# Side-chain recognition between a helical minibinder and GbpR

The starting design is a 66-residue minibinder with two helices, and it has no reliably predicted position on its target, the HTH-type transcriptional regulator GbpR from Alphaproteobacteria. All structures and binding outcomes here are computed, not measured.

Target sequence: MILAKNYNQMNIPNGLKLRHLEAFLTVAEAGTISAAARQRNVSQPALSKTISELEGLLGAHLFERTGRRAVLTPAGENFRAHARAALQSLEAGVRDLSGQVAAGLVKVGLLPTVAGGFFPSVALAFSQARPDARIGIITGPNHYLLERLRGGKIDLMVGRMPRAADMAGLSFEYLYDEPILLVARAGHPALDLPVTDALLRYPLILPNPGAIIRQSVDQYLAAMGLSDLTPVFETVALPAAQTLLEGSEMLWFISRGVVAREIARGSLAALDLKSDYMAGAVGLTRKFTFDEDSHADLLARLLHRRVEEDCARR

Starting design: MTQKEKDLVEDLLEMVVLYAKGALKSFRLIKEKPTGRATRNFKFFTKEVRYDADMARMLVEAAERR

A model of the two together, with the target as the first chain:
């Protein structure tokens, strides 16, 4: 149990400077020291010296000793994640100084699965608990919201768990399991078919390639031997997909949370995928934080409490 | 295996690692002070490790049969 915050005392080499972290990250991204030197407008020998200083301060090689390529060691991969998070946190702190008048504002990014029901109900509870605070809500694709989170433009992101490649410097707090459904309009002929037959007979709407659930759908189709299916449309947006589904015999792979109301009202129906693997975590993603008493912390606690209340009704 | 299938398997295995880290973090919290939240997280993350490993294995096995 964390009893207090004062164990945050730092143990960082005295000579470690921001220029070391910036140089390291630029070399890691650029793939060669020469490319990174051009990006930073410095000589290659100067940049190489900066990296050597960093490695000396850390007592570890961050790059393999190979020819032209700047290949990270295992220690280098681990340090890159922490260095990126540290710089992003500092940048966010600088930005917050210019926005001090919004201290009562919590900025939230929503992915589609929570936007229609789960998050708004918690947001109402937050407004009642903190009538003098505000919640700013934005929506967008996964990559856009992650960029806003890293840049300090939102305080937390609610939705599906990001991919492993996107988790550097971030934490994820699990809330609940969310299935992925294959849905169609009410009365669709495929509702009486095995799912494989339905997928072979009817046009398909898939989540966009950048949507978190798209990989799960692609994995499902590959396991079924259906990797070659070509979608007619790609979207996770309910307003667009609902019109397409109602006006056609298309099928749509989508998170249950996006269509929960339409399923409950009977305007859409789900086919049985017969797969335990078509689900995933919904939770909250945020940068590591040292302040436990913020408005964002209250919102996070209310999210967890809502899940606990839902579990108790079961 | 196609390149798309190789990418899917690698993505699954990377998620296994992430879920395993979540399970470990949750278990360390259980060791310090068991809570309902920490226990639910641990159960979820360990289930996801198994599911994604199973799917990765099934994709490789399906490709071998071709």

Each variant is made from the best design so far, called the parent, and compared with it. Residues numbered up to 66 are the binder's, and those with higher numbers are the target's.

## 1. Y19K

The prediction for Y19K is that binding goes up. The new lysine, in helix 1, rests against target M161, probably through the hydrocarbon part of its side chain. Since the starting design has no dependable placement, there are no tyrosine contacts to compare, and the cause of the gain remains open. This variant becomes the parent.

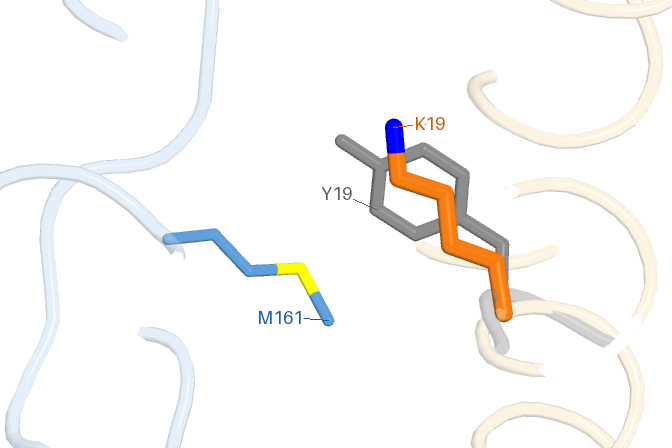
Y19K beside target M161, with the old side chain in gray, the new one in orange and the target in blue. Each close-up shows one of several predicted models, with close polar atoms joined by dashes; a bond that most other predictions lack is treated as absent in the text.

## 2. L12S and Y51H

The variant with L12S and Y51H is predicted to bind about as strongly as the parent. In helix 1, serine replaces leucine's packing against target Q219 with a hydrogen bond. In helix 2, histidine lies against target Y277, as the tyrosine does in the parent. Each position keeps its partner, which may explain the even result, although new hydrogen bonds from binder R40 and N41 bring no evident benefit. Neither mutation is kept.

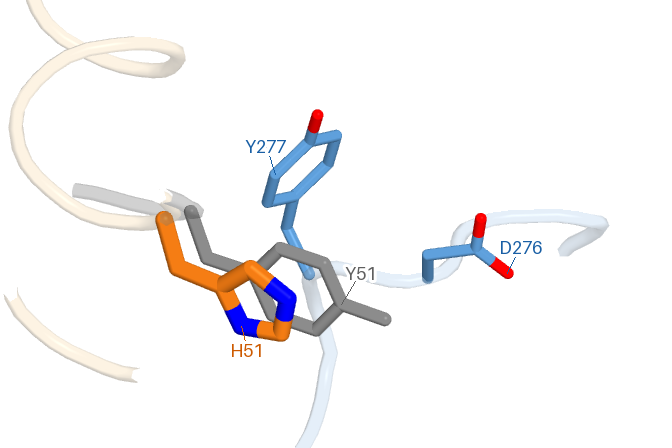
Y51H with target D276 and Y277.

## 3. M15F

Adding M15F is expected to weaken binding. Both side chains reach from helix 1 to target M161, R163 and A164, but with phenylalanine present, nearby binder L18 loses its contact with M161. The rigid ring may fit this patch less well than a flexible methionine does. The parent keeps M15.

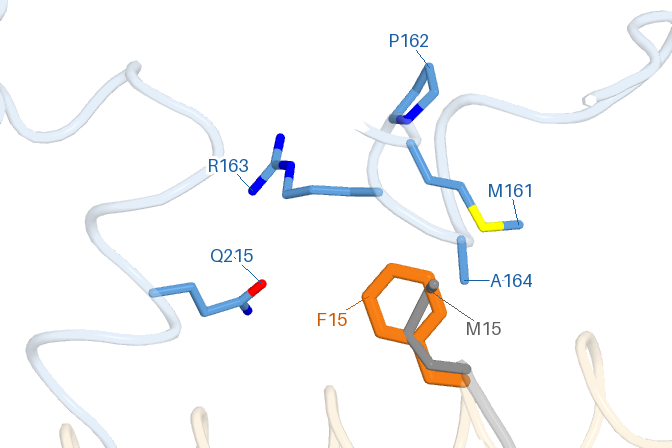
M15F among target M161, P162, R163, A164 and Q215.

## 4. K47R and Y51V

For K47R with Y51V, predicted binding rises sharply. Both helix 2 positions retain their partners: arginine takes over lysine's salt bridge to target D177, and valine replaces tyrosine against target Y277. Elsewhere, binder E48 no longer sits close to the like charge of D177. Binder E5, R40 and N41 gain contacts, while D54 loses its hydrogen bond to Y277.

A smaller residue at 51 may let the helix settle better, and arginine's broad charged group may suit D177, but neither mutation is tested alone. Both pass into the new parent.

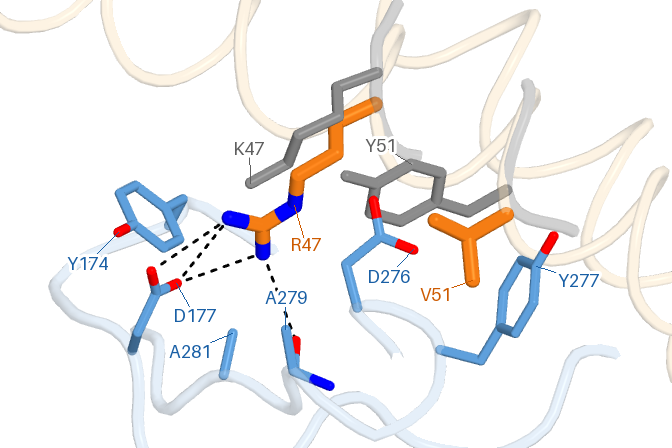
K47R and Y51V with target Y174, D177, D276 and Y277.

## 5. L59R

The L59R variant is predicted to bind far less strongly than the parent. Leucine, late in helix 2, covers target A222 and A223, whereas arginine finds no lasting partner. Two alanines offer nothing to compensate a charge, so the likely problem is a polar group on a nonpolar patch. Helix 1 also loses the salt bridge from K4 to target D218 and the hydrogen bond from E5 to target S227. The mutation is dropped.

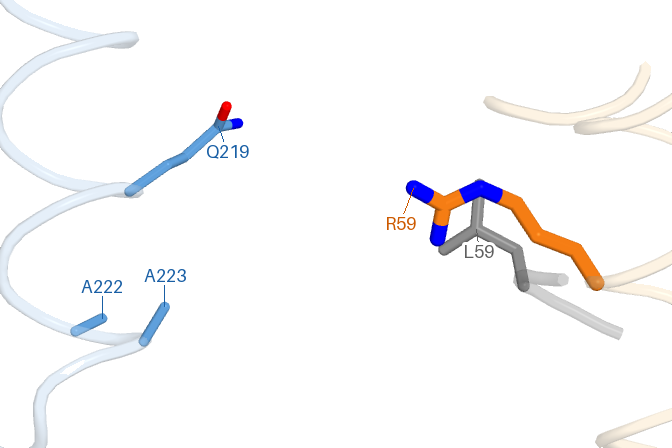
L59R with target Q219, A222 and A223.

## 6. F44L

Introducing F44L is expected to make binding much weaker. The helix 2 phenylalanine spans target F172, Y174 and A281, while leucine reaches only Y174. The salt bridge from binder R50 to target D276 also disappears, and binder E48 again approaches D177. Hydrophobicity alone appears insufficient here, where the breadth of a ring may be needed to cover the site. F44 stays.

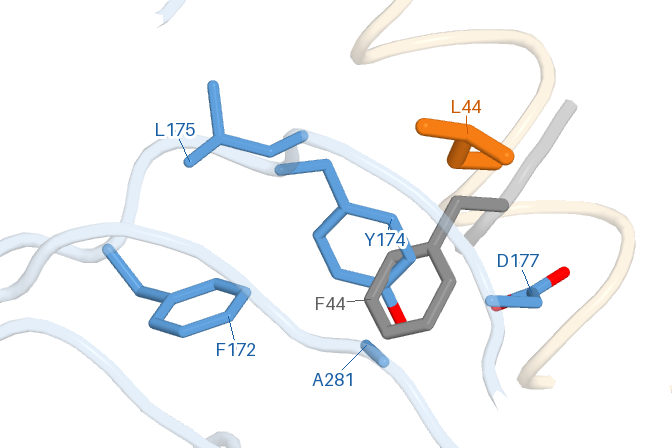
F44L with target F172, Y174 and A281.

## 7. E14Y and M55Y

With E14Y and M55Y together, computed binding falls steeply. Position 14, in helix 1, only grazes target A164 with either side chain. In helix 2, M55 fits against target Q219, Y220 and Y277, but tyrosine holds none of these contacts, and binder K4 and E5 lose their partners too. This points to poor accommodation of the ring at 55, though the paired change cannot establish it. The parent is unchanged.

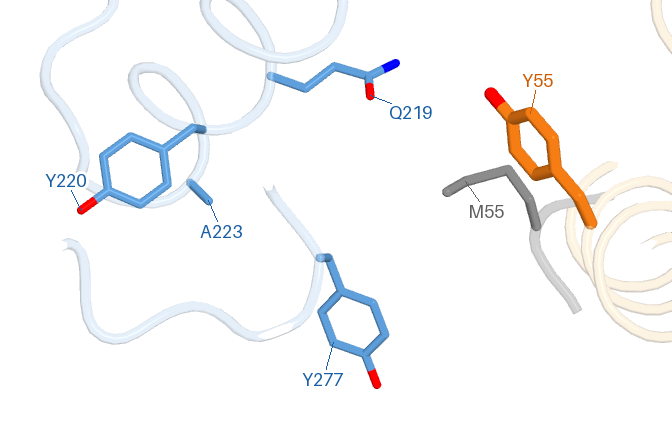
M55Y with target Q219, Y220, A223 and Y277.

## 8. L12A

As modelled, the L12A variant binds about as well as the parent. Shortening leucine to alanine leaves only a glancing contact with target Q219, while binder L8 gains a backbone hydrogen bond to that residue. Leucine's packing therefore seems to contribute little, or to be easily compensated. The mutation is not carried forward.

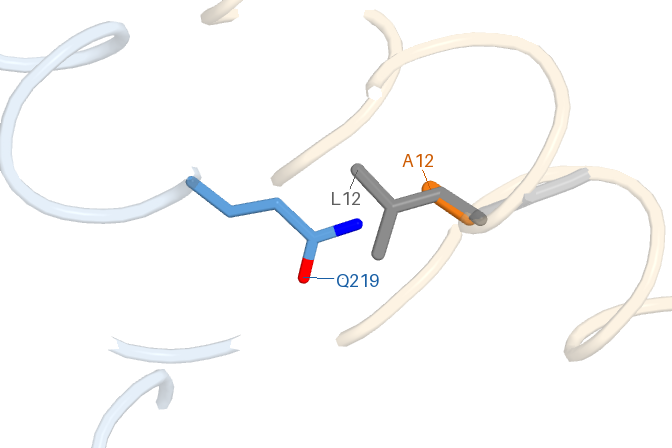
L12A beside target Q219.

## 9. L12T and R50H

Adding L12T and R50H is predicted to make little difference to binding. Threonine, like serine earlier, trades packing against target Q219 for a hydrogen bond. In helix 2, histidine gives up arginine's salt bridge to target D276 and finds no stable replacement. That bridge appears dispensable, although the threonine or new packing by binder V51, M55 and L59 could mask its loss. Neither mutation is retained.

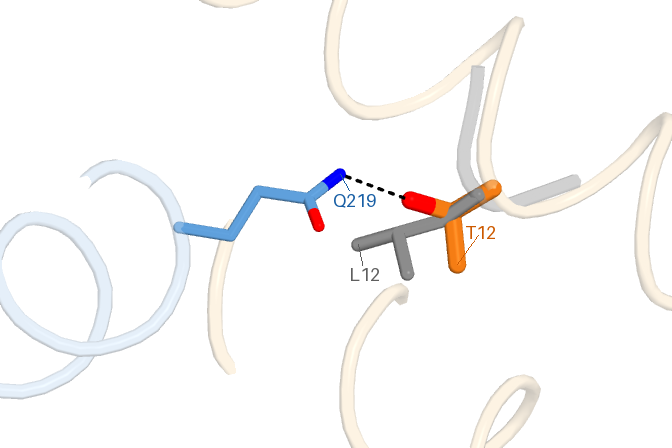
L12T beside target Q219.

## 10. M55W

The prediction for M55W is a large drop in binding. Tryptophan keeps methionine's contacts with target Q219, Y220 and Y277 and adds A223, so the local contacts do not explain the result. Earlier in helix 2, however, R40, N41 and F45 lose their packing against target V307, E173 and F172, respectively. The bulky ring may shift the helix, a reading consistent with the M55Y variant. M55 stays.

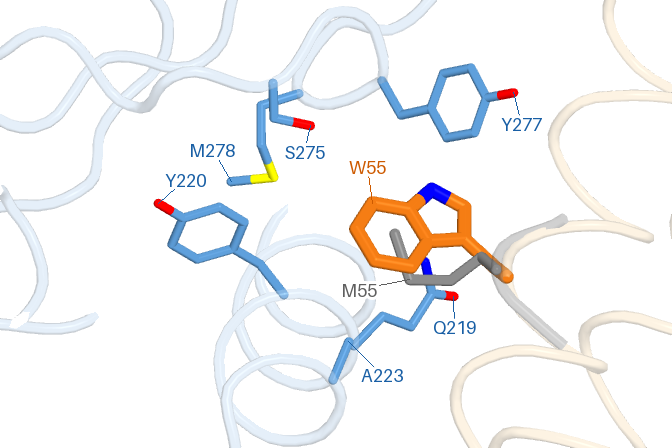
M55W among target Q219, Y220, A223 and Y277.

## 11. E14D

The E14D variant matches the parent fairly closely in predicted binding. Aspartate keeps the charge on a shorter chain and, like glutamate, only brushes target A164, as befits a position at the edge of the interface. Binder K4 loses its packing and salt bridge with target D218 at no apparent cost, suggesting that this pair is not essential. The parent keeps E14.

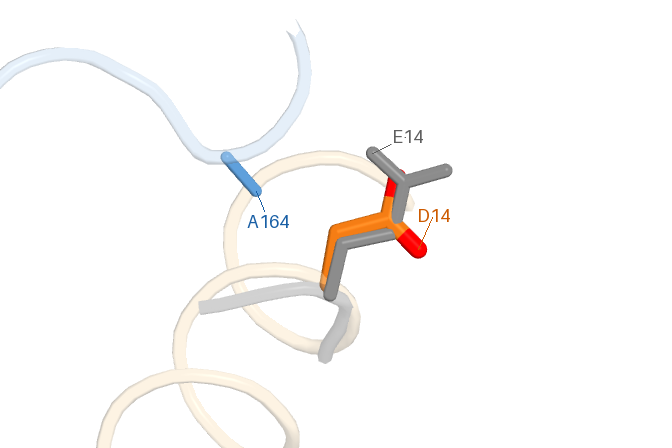
E14D beside target A164.

## 12. D11L

Introducing D11L is expected to loosen binding. The helix 1 aspartate forms a salt bridge with target R163 and a hydrogen bond with target Q215. Leucine can make neither and simply leans on Q215. That nonpolar contact apparently does not repay the loss of two matched polar interactions, and D11 is retained.

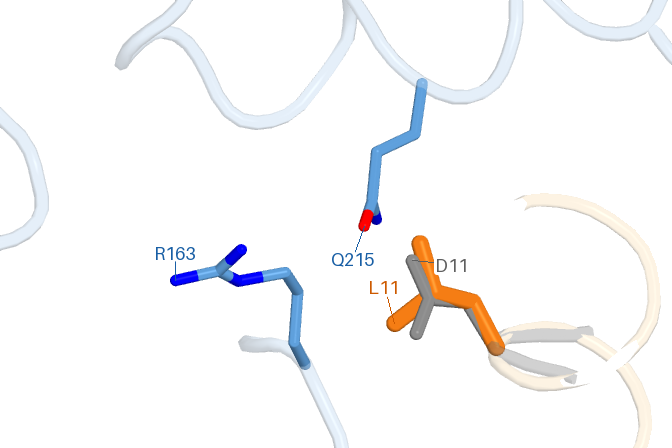
D11L with target R163 and Q215.

## 13. E48H

For E48H, computed binding is far lower. The helix 2 glutamate has only a marginal contact with target A279, whereas histidine hydrogen-bonds to target D177 and lies against G280. Meanwhile, binder R40 loses its contact with target V307, and N41 loses both its packing against E173 and its hydrogen bond to the Y174 backbone. Accommodating the ring may unseat this earlier part of the helix, though the contacts do not clearly account for so large an effect. E48 stays.

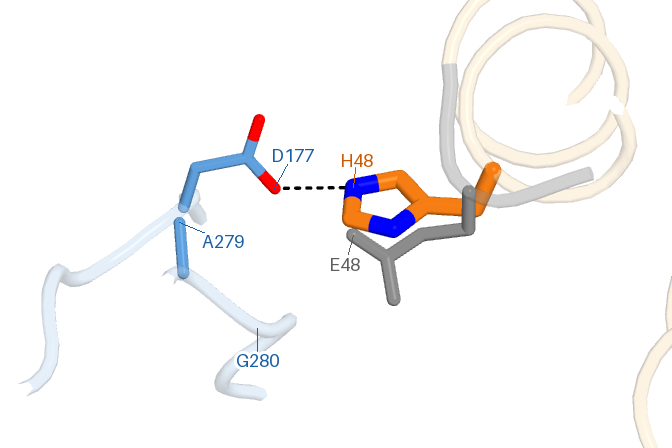
E48H with target D177, A279 and G280.

## 14. L59I

The L59I variant is predicted to bind more strongly than the parent. Isoleucine covers the same target residues as leucine, A222 and A223. Binder M55 now also reaches A223 and L8 gains a backbone hydrogen bond to target Q219, while N41 loses its contact with target E173. Unlike arginine, isoleucine preserves the nonpolar match, and its branch nearer the backbone may give a closer fit. The mutation is kept.

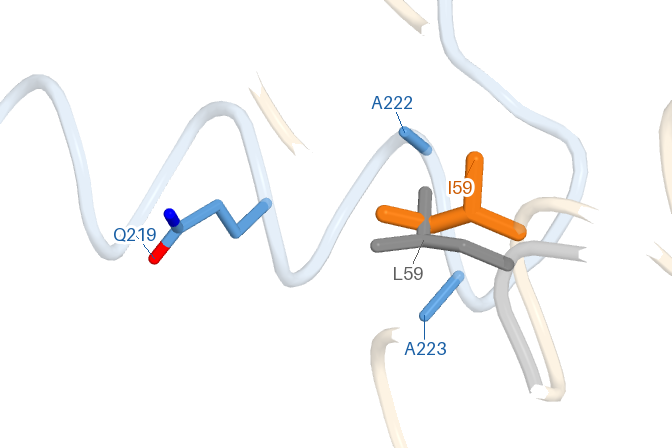
L59I with target Q219, A222 and A223.

## The resulting design

The best design carries Y19K, K47R, Y51V and L59I. It is predicted to bind far better than the start, and its interface is modelled with confidence.

Final sequence: MTQKEKDLVEDLLEMVVLKAKGALKSFRLIKEKPTGRATRNFKFFTREVRVDADMARMIVEAAERR

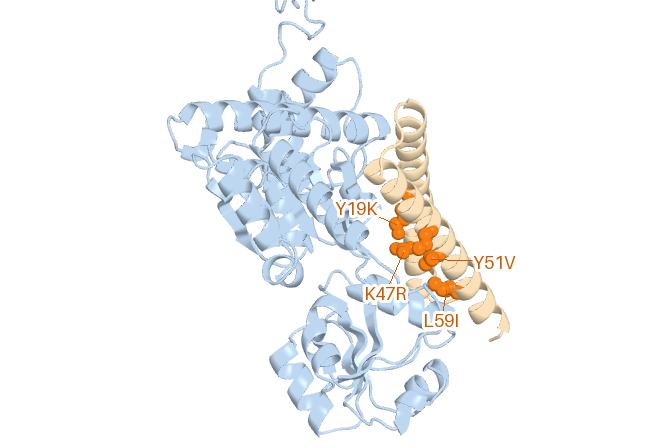
The final complex, with the target in pale blue, the binder in pale orange and the side chains that differ from the start as orange spheres.

## What GbpR wants from a binder

Along helix 2, the predictions favor nonpolar side chains of particular shapes: phenylalanine at 44 across target F172, Y174 and A281, flexible methionine at 55 against Y220, A223 and Y277, and isoleucine at 59 over A222 and A223. They also favor arginine at 47, facing target D177, together with valine at 51, facing Y277, with the credit belonging to the pair.

Along helix 1, they favor aspartate at 11 for target R163 and Q215, with methionine at 15 and lysine at 19 around target M161. Position 12 accepts small or polar residues, 14 accepts either acidic residue, and 50 accepts histidine, at least alongside L12T.

The changes to avoid are arginine at 59, leucine at 11 or 44, and the rings tried at 15, 48 and 55. Keeping or adding local contacts is not enough on this surface, since a side chain apparently must also leave the rest of its helix well seated.